The starting design was an antibody Fv lying against a largely helical surface of its target, a DUF892 family protein from Chloroflexota.

Target sequence: MSDREKLKILLDHWIEHNSEHAEEFMEWAEKAGGLGEDAVRAAIAQAAQQVKKGNEFLLAALEKLKEG

Starting design: VH: QVQLVESGGGVVRPGRSLRLSCAASGFDSNYKSSNWVRQAPGKGLEWVAYITRVAGSTYYRDSVKGRFTISRDDSKNTLYLQMNSLRTEDTAVYYCARNPRFRLGGGQSYFAMAVWGLGTTVTVSS VL: DIVMTQSPLSLSVTPGEPASISCRSSQSVIDLDGRNSLDWYLQKPGHSPQLLIYLVSNRASGVPDRFSGSGSGTEYTLKISRVEAEDVGVYYCMQEVWHSVTFGQGTKLEIK

This is the structural model for those sequences.
């Protein structure tokens, strides 16, 4: 398997994996709020936002790889 | 509960085309991927293709690559399989199946098809 | 592609007795997350396939505890501790590594 093929597979894997983590982070941020842990909720929610932003760059990379 | 219902099967001559649909109803759950799996009469299960939920990347078994196209319409919660240049060896029951989101920690999984449709039959004969 | 080889291809079991089905992969089925990506499915006569076991040893929802999975590397086993009439059908192992999915050829389980 070429490095180009490996990179496409890895980008797919990372994007899907990150999306799952971001969704889990938001679910547990909400649960933390229900426990009265507002600072924990805010920190986890911020982490989820950063993961989603990182995914925007990975999607752009995948799209560029498909163009070449 | 998500229910998957396939349609679009039929009897066609070699070289023709068919488009299969798989409509999802019930709870609108986030799934990791959607698959087509086929089973020729009297034979075992054979994976055909899948499409990933977020990136929309497509993967195919070698024998259908270039002839079949998997796609989806998220607004209709529907998965498609466009089958071109059909051959007699494509004769099978075609199932759609979804890999659910697992919360085991440690990322996504494409290895568990927990929800299956009832299948639609494609017959390719002269 | 990773070839999945099941044995036996057919077995006939007296009700209440144990059954064991083997699945051998042509190479490692360790996925990108370091997990053994090996599932088991049952297709009962006239029905769609149903998931029994995922990630080697985890039972899917609603699957009785008489079903168990084990294995590592290239060798995996599905065991039924006490076969019941409702267990008849064809059992498939399946792997997914590097976005490539393959099933074993199937093992038909019958009641004597």
């Amino acid at each position: 398997m070429s490095d180009r093929e490996k990179l496409k597979i890895l980008l797919d894997h990372w994007i899907e994996h990150n999306s799952e983590h971001a969704e889990e982070f938001m679910e547990w941020a909400e649960k933390a709020g229900g426990l009265g842990e507002d600072a924990v909720r805010a920190a986890i929610a911020q982490a989820a936002q950063q993961v989603k932003k990182g995914n925007e760059f990975l999607l752009a990379a995948l799209e560029k790889l498909k163009e070449g | 509960q998500v229910q998957l219902v396939e349609s679009g099967g039929g009897v066609v001559r070699p070289g023709r085309s068919l488009r299969l649909s798989c409509a999802a109803s019930g709870f609108d759950s986030n799934y990791k991927s959607s698959n087509w799996v086929r089973q020729a009469p009297g034979k075992g299960l054979e994976w055909v293709a899948y499409i990933t939920r977020v990136a929309g990347s497509t993967y195919y078994r070698d024998s259908v690559k270039g002839r079949f196209t998997i796609s989806r319409d998220d607004s209709k919660n529907t998965l498609y399989l466009q089958m071109n240049s059909l051959r007699t060896e494509d004769t099978a029951v075609y199932y759609c199946a979804r890999n659910p989101r697992f919360r085991l920690g440690g990322g996504q999984s494409y290895f568990a098809m927990a929800v299956w449709g009832l299948g639609t039959t494609v017959t390719v004969s002269s | 592609d990773i070839v999945m080889t099941q044995s036996p291809l057919s077995l006939s079991v007296t009700p209440g007795e144990p059954a064991s089905i083997s699945c051998r992969s042509s190479q490692s089925v360790i996925d990108l997350d370091g997990r053994n990506s090996l599932d088991w499915y049952l297709q009962k006569p006239g029905h769609s396939p149903q998931l029994l076991i995922y990630l080697v040893s985890n039972r899917a929802s609603g699957v009785p505890d008489r079903f168990s999975g084990s294995g590592s590397g290239t060798e995996y086993t599905l065991k039924i501790s006490r076969v019941e009439a409702e267990d008849v059908g064809v059992y498939y192992c399946m792997q997914e590594v590097w976005h490539s999915v393959t099933f074993g050829q199937g093992t038909k389980l019958e009641i004597k």

All structures and binding outcomes described here were predicted by computer, and none was measured. Binder residues are prefixed HC (heavy chain) or LC (light chain) and numbered sequentially along each chain; unprefixed residues belong to the target.

In CDR-H2, HC T52, HC V54 and HC A55 gathered around I15 and E16, while HC S57 hydrogen-bonded to D12 and HC Y59 to K8 and D12. In CDR-H2 and CDR-H3 respectively, HC R53 and HC R101 formed salt bridges with E23, and HC R103 paired with E27. LC L32 rested on L10 and H13, LC D33 hydrogen-bonded to H13, and LC W98 and LC H99 covered I9. Each step modified the baseline, the best design up to that point.

Step 1, HC R103K in CDR-H3, left the modelled interaction about as strong as before. Lysine preserved the positive charge but lost the salt bridge to E27 and found no lasting partner. That bridge therefore seemed dispensable, although the baseline kept its arginine.

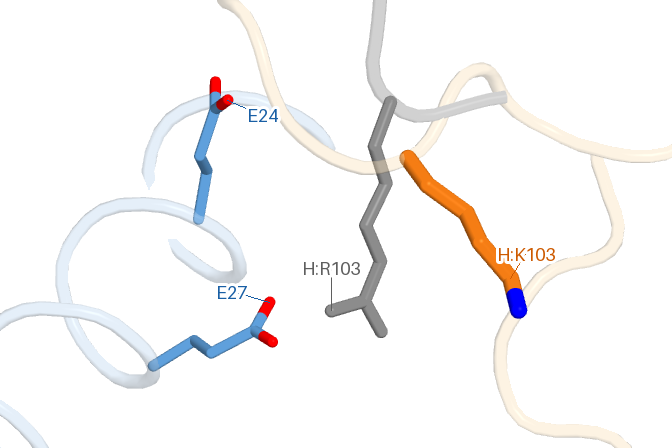
HC R103K is shown with E24 and E27, with the old side chain in gray, the new one in orange and target residues in blue. Dashes in these pictures mark polar contacts in a single prediction; the discussion ignores those that don't recur across predictions.

HC Q108E, in step 2, made no appreciable difference to the modelled interaction and was not retained. This CDR-H3 glutamine had only grazed H17 and E20, and glutamate made no persistent contact, so the added charge probably lay too far out to matter.

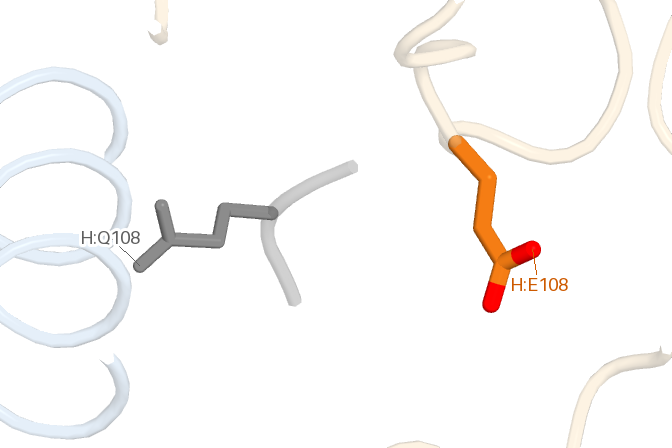
HC Q108E is shown with the old binder superimposed on the new pose and no target residue near enough to draw.

In step 3, HC V54L strengthened the modelled interaction and entered the baseline. Like valine, leucine lay against I15 and E16, and its longer nonpolar side chain may have fitted that patch better. The surrounding loop traded contacts: HC T52 left E16, HC A55 left I15, and the backbone bond from HC position 54 to E16 disappeared. In exchange, the backbones of HC A55 and HC T58 hydrogen-bonded to K66 and K8, respectively, and HC Y59 settled against K8.

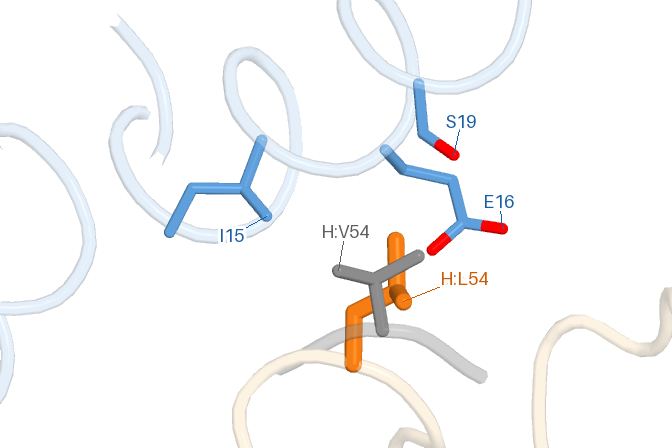
HC V54L is shown beside I15, E16 and S19.

Step 4 combined HC N30K + LC W98K, and the modelled interaction became far weaker. Previously, HC N30 in CDR-H1 had hydrogen-bonded to E23, and LC W98 in CDR-L3 had covered M1 and I9. The variant could not be placed reliably on the target and was discarded. Putting a charge where an aromatic ring met nonpolar residues was a plausible cause, but neither change was tested alone.

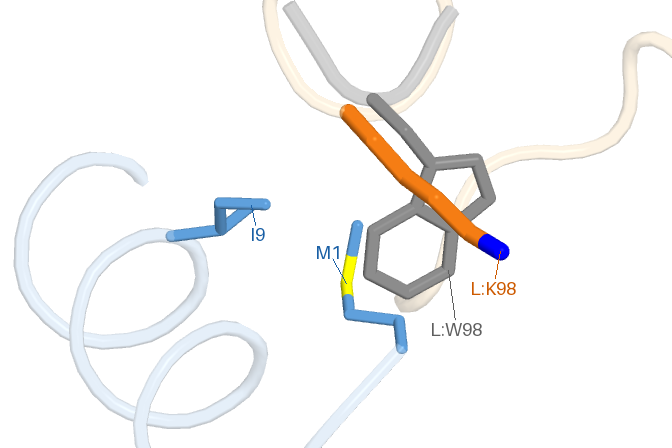
LC W98K is shown with M1 and I9.

With HC A55I in step 5, the modelled interaction weakened. Isoleucine reached D12, I15 and L62, but alanine's backbone hydrogen bond to K66 was lost, as were the contacts of HC T58 and HC Y59 with K8. The branched side chain may have pushed CDR-H2 out of position, and alanine stayed.

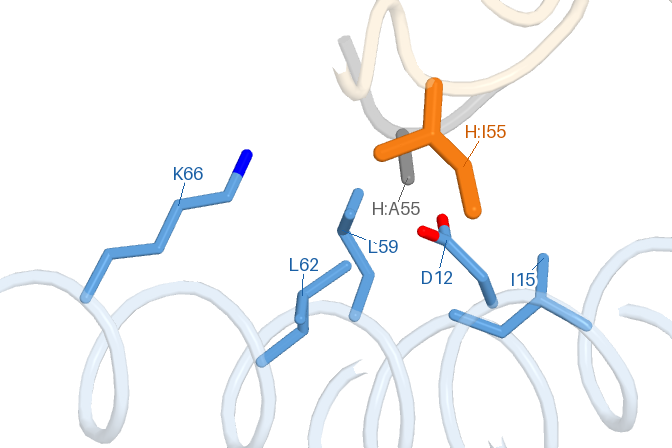
HC A55I is shown among D12, I15, L59, L62 and K66.

Step 6, HC G106P in CDR-H3, gave a stronger modelled interaction and was carried forward. The contacts did not explain this, since glycine had merely brushed E24 and proline had no stable partner. Proline restricts backbone motion, so it may have held the loop in a useful shape.

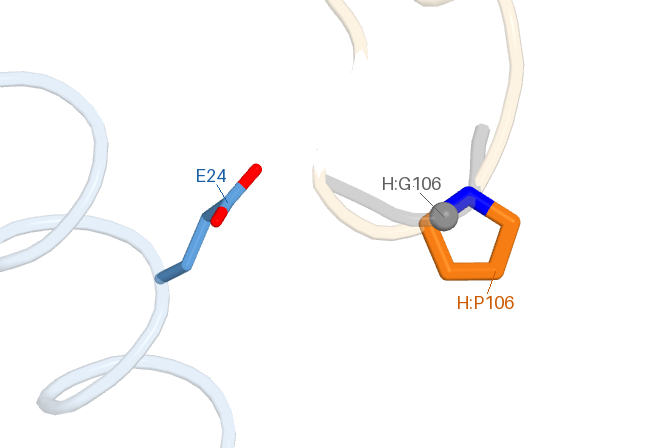
HC G106P is shown near E24.

The change in step 7 was LC D33S, which left the modelled interaction essentially unchanged. The CDR-L1 aspartate had hydrogen-bonded to H17, whereas serine only skimmed H13 and H17. New packing of LC L32 against L10 and HC Y59 against D12 may have offset the loss. The baseline kept aspartate.

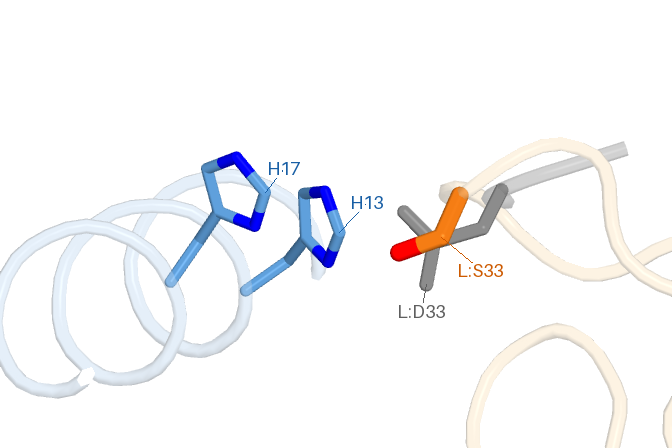
LC D33S is shown with H13 and H17.

Next door, LC L32S in step 8 weakened the modelled interaction and was dropped. Serine maintained leucine's contact with H13 and added a hydrogen bond to it, while LC W98 reached L10. A small polar group apparently could not substitute for leucine's nonpolar surface, even with the extra bond.

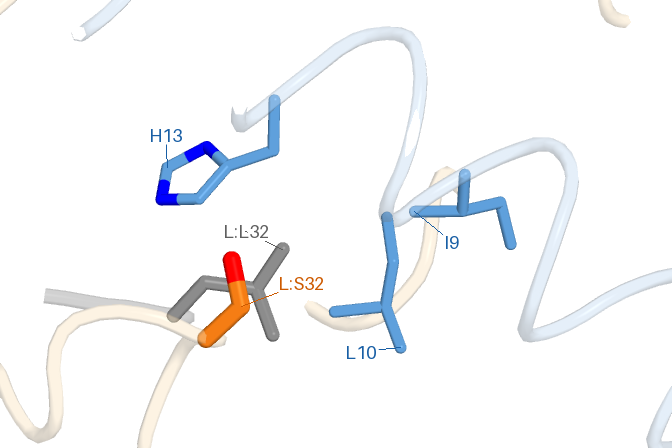
LC L32S is shown alongside I9, L10 and H13.

Step 9 introduced HC G107M, and the modelled interaction got weaker. Methionine lay against H21 but gave up glycine's backbone hydrogen bond to E24. Elsewhere in CDR-H3, HC R101 lost its salt bridge to E20 and HC F111 left E16, suggesting that the added side chain disturbed the wider loop. Glycine was retained.

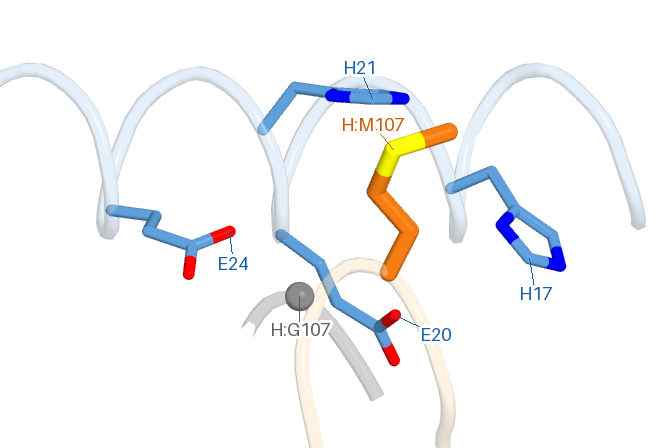
HC G107M is shown with H17, E20, H21 and E24.

HC A114D, in step 10, produced a weaker modelled interaction and was not kept. Neither residue at this CDR-H3 position engaged the target consistently, so the effect was presumably indirect. HC R101 switched from E20 to E16 and S19, and HC F111 lost E16, as though the new negative charge had rearranged the loop.

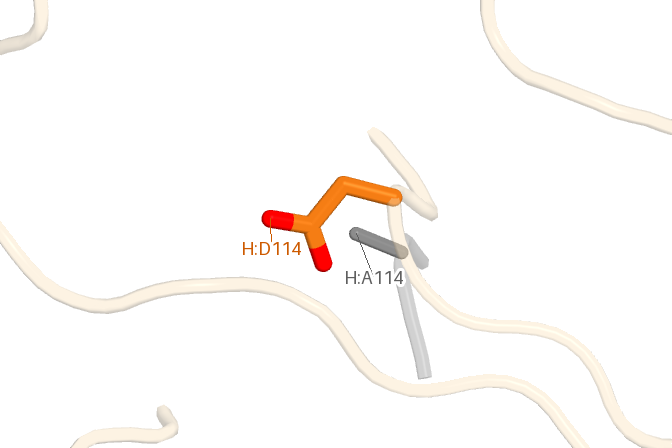
HC A114D is shown with no target residue close enough to draw.

Step 11 applied HC A55I to the baseline now containing HC P106, and the modelled interaction weakened. Here alanine had only lightly touched D12, I15, L59, L62 and K66. Isoleucine pressed against D12 and I15, while HC L54 lost I15, HC Y59 lost its packing on K8 and HC F111 lost E16. The added bulk seemed to gain contacts at other residues' expense, and the change was set aside.

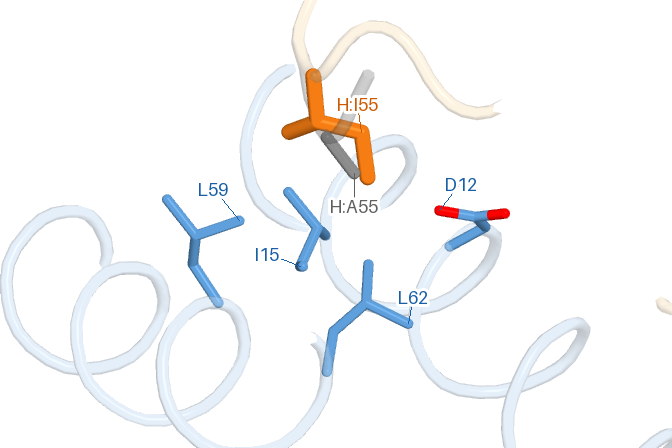
HC A55I is shown next to D12, I15, L59 and L62.

In step 12, HC S57H made the modelled interaction far weaker, so serine remained. Its hydroxyl had hydrogen-bonded to D12, but the histidine variant yielded no dependable pose for comparison. The ring may have been too large for this part of the CDR-H2 interface.

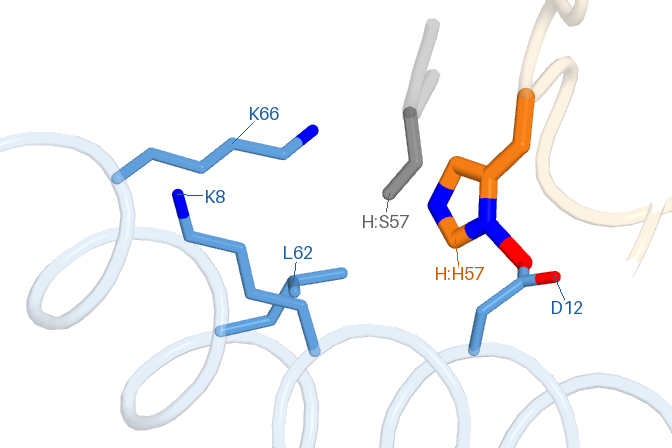
HC S57H is shown with K8, D12, L62 and K66.

Step 13 brought LC H99V, which strengthened the modelled interaction and became part of the baseline. Both residues sat against I9, but compact, nonpolar valine was probably the better match for an isoleucine. Nearby, LC W98 extended its packing to L10, and LC D33 gained a hydrogen bond to H13.

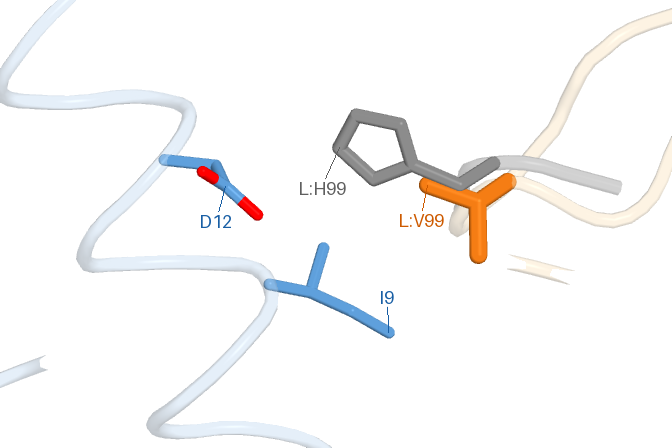
LC H99V is shown beside I9 and D12.

After HC T52Y in step 14, the modelled interaction was weaker, and threonine was kept. Its hydrogen bond to D12 gave way to simple packing by tyrosine, and HC Y59 no longer lay against K8. A short side chain was probably better placed to offer a hydroxyl to that carboxylate.

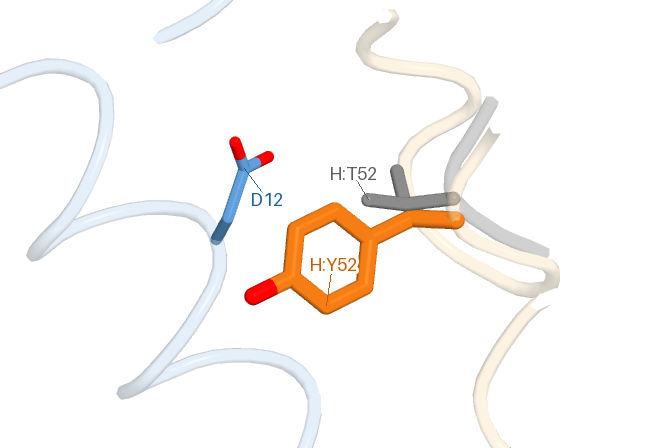
HC T52Y is shown with D12.

Step 15 paired HC S57T + LC V99A; the modelled interaction grew stronger, and both were carried forward. Threonine preserved serine's hydrogen bond to D12, added one to K66 and nestled against K8, D12 and K66. LC A99 still touched I9, as valine had. HC T52 gained packing on D12, while HC T58 lost its backbone bond to K8. The new contacts suited threonine's combination of hydroxyl and methyl groups, but the effects of the two changes could not be separated.

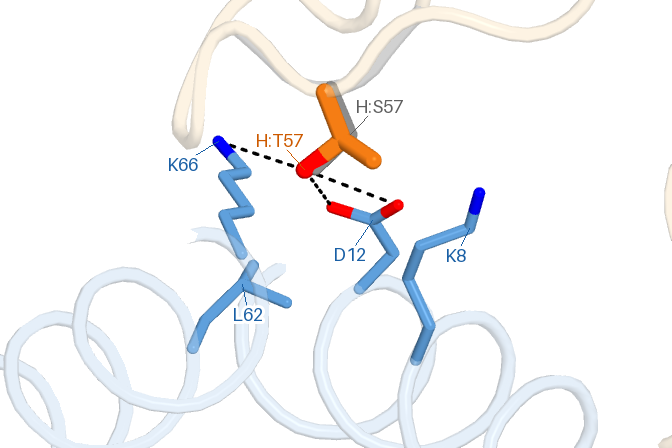
HC S57T is shown among K8, D12, L62 and K66.

Step 16 tested HC A55I on this updated baseline and gave a far weaker modelled interaction. Isoleucine contacted D12, I15, L59 and L62, but the backbone bond to K66 vanished, HC T52 detached from D12 and HC L54 lost E16. Alanine stayed. In all three backgrounds, isoleucine had cost its neighbours contacts, consistent with limited room beneath the loop.

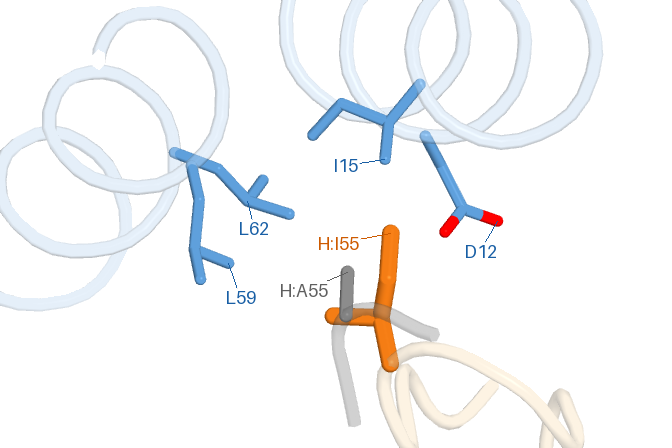
HC A55I is shown with D12, I15, L59 and L62.

LC L32Q, in step 17, weakened the modelled interaction and was not adopted. Leucine had spanned L10 and H13, whereas glutamine touched only H13. Together with the serine result, this suggested a preference for nonpolar character and not merely for size.

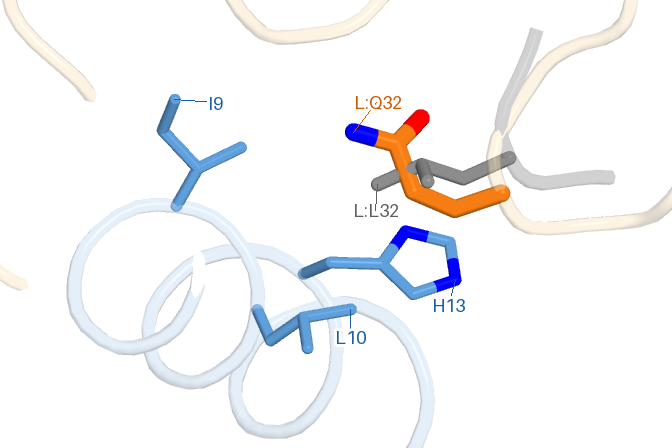
LC L32Q is shown near I9, L10 and H13.

In step 18, HC G107K led to a weaker modelled interaction, leaving the baseline as it was. Despite the acidic surface nearby, lysine found no steady partner, and the backbone bond to E24 and the contact of HC F111 with E16 were lost. Methionine had incurred the same losses, so the loop probably relied on glycine's small size or backbone freedom.

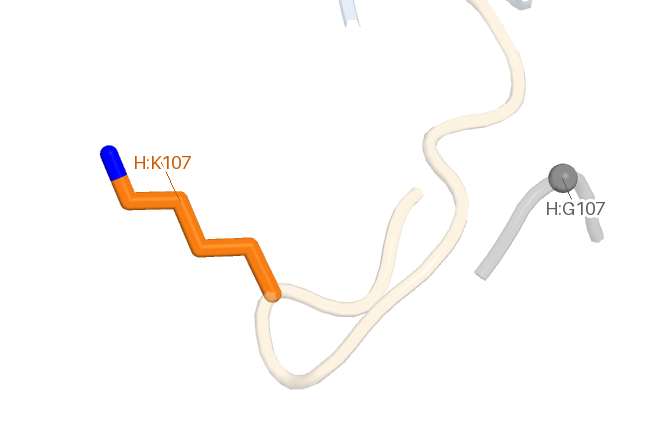
HC G107K is shown with the old binder overlaid on the new pose and no target residue within drawing range.

The best design overall came from step 15 and carried HC V54L + HC S57T + HC G106P + LC H99A. Its modelled interaction was far stronger than that of the starting design, and its interface was predicted with confidence.

Final design: VH: QVQLVESGGGVVRPGRSLRLSCAASGFDSNYKSSNWVRQAPGKGLEWVAYITRLAGTTYYRDSVKGRFTISRDDSKNTLYLQMNSLRTEDTAVYYCARNPRFRLGPGQSYFAMAVWGLGTTVTVSS VL: DIVMTQSPLSLSVTPGEPASISCRSSQSVIDLDGRNSLDWYLQKPGHSPQLLIYLVSNRASGVPDRFSGSGSGTEYTLKISRVEAEDVGVYYCMQEVWASVTFGQGTKLEIK

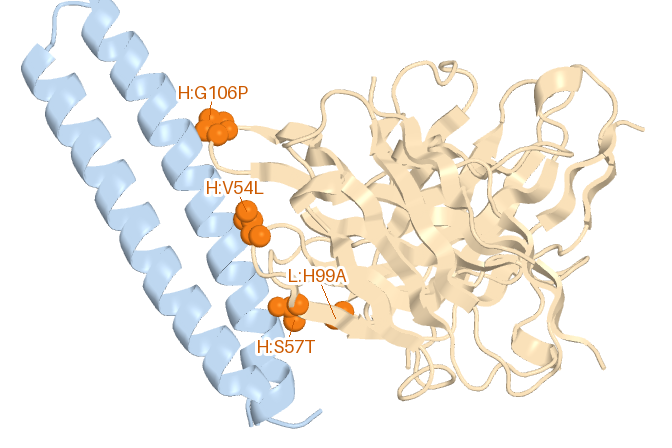
The whole final complex is shown with the target in pale blue, the binder in pale orange and side chains that differ from the start as orange spheres.

Against this target, the predictions favored a closely fitted CDR-H2 around D12. Small hydroxyl-bearing residues at HC positions 52 and 57 joined HC Y59 in bonding to that aspartate, HC L54 covered I15 and E16, and the small HC A55 offered its backbone to K66. CDR-H3 met the acidic stretch, with HC R101 bridging to E16, E20 and E23, HC S109 bonding to E20 and HC F111 resting on E16. Proline was preferred at HC position 106 and glycine at 107, whereas HC positions 103 and 108 tolerated the changes tried.

On the light chain, the predictions favored nonpolar cover for M1, I9, L10 and H13, supplied by LC L32, LC W98 and a small aliphatic residue at LC position 99. They disfavored bulky residues at HC positions 52, 55, 57 and 107, aspartate at HC position 114, polar replacements for LC L32, and the paired lysines at HC position 30 and LC position 98.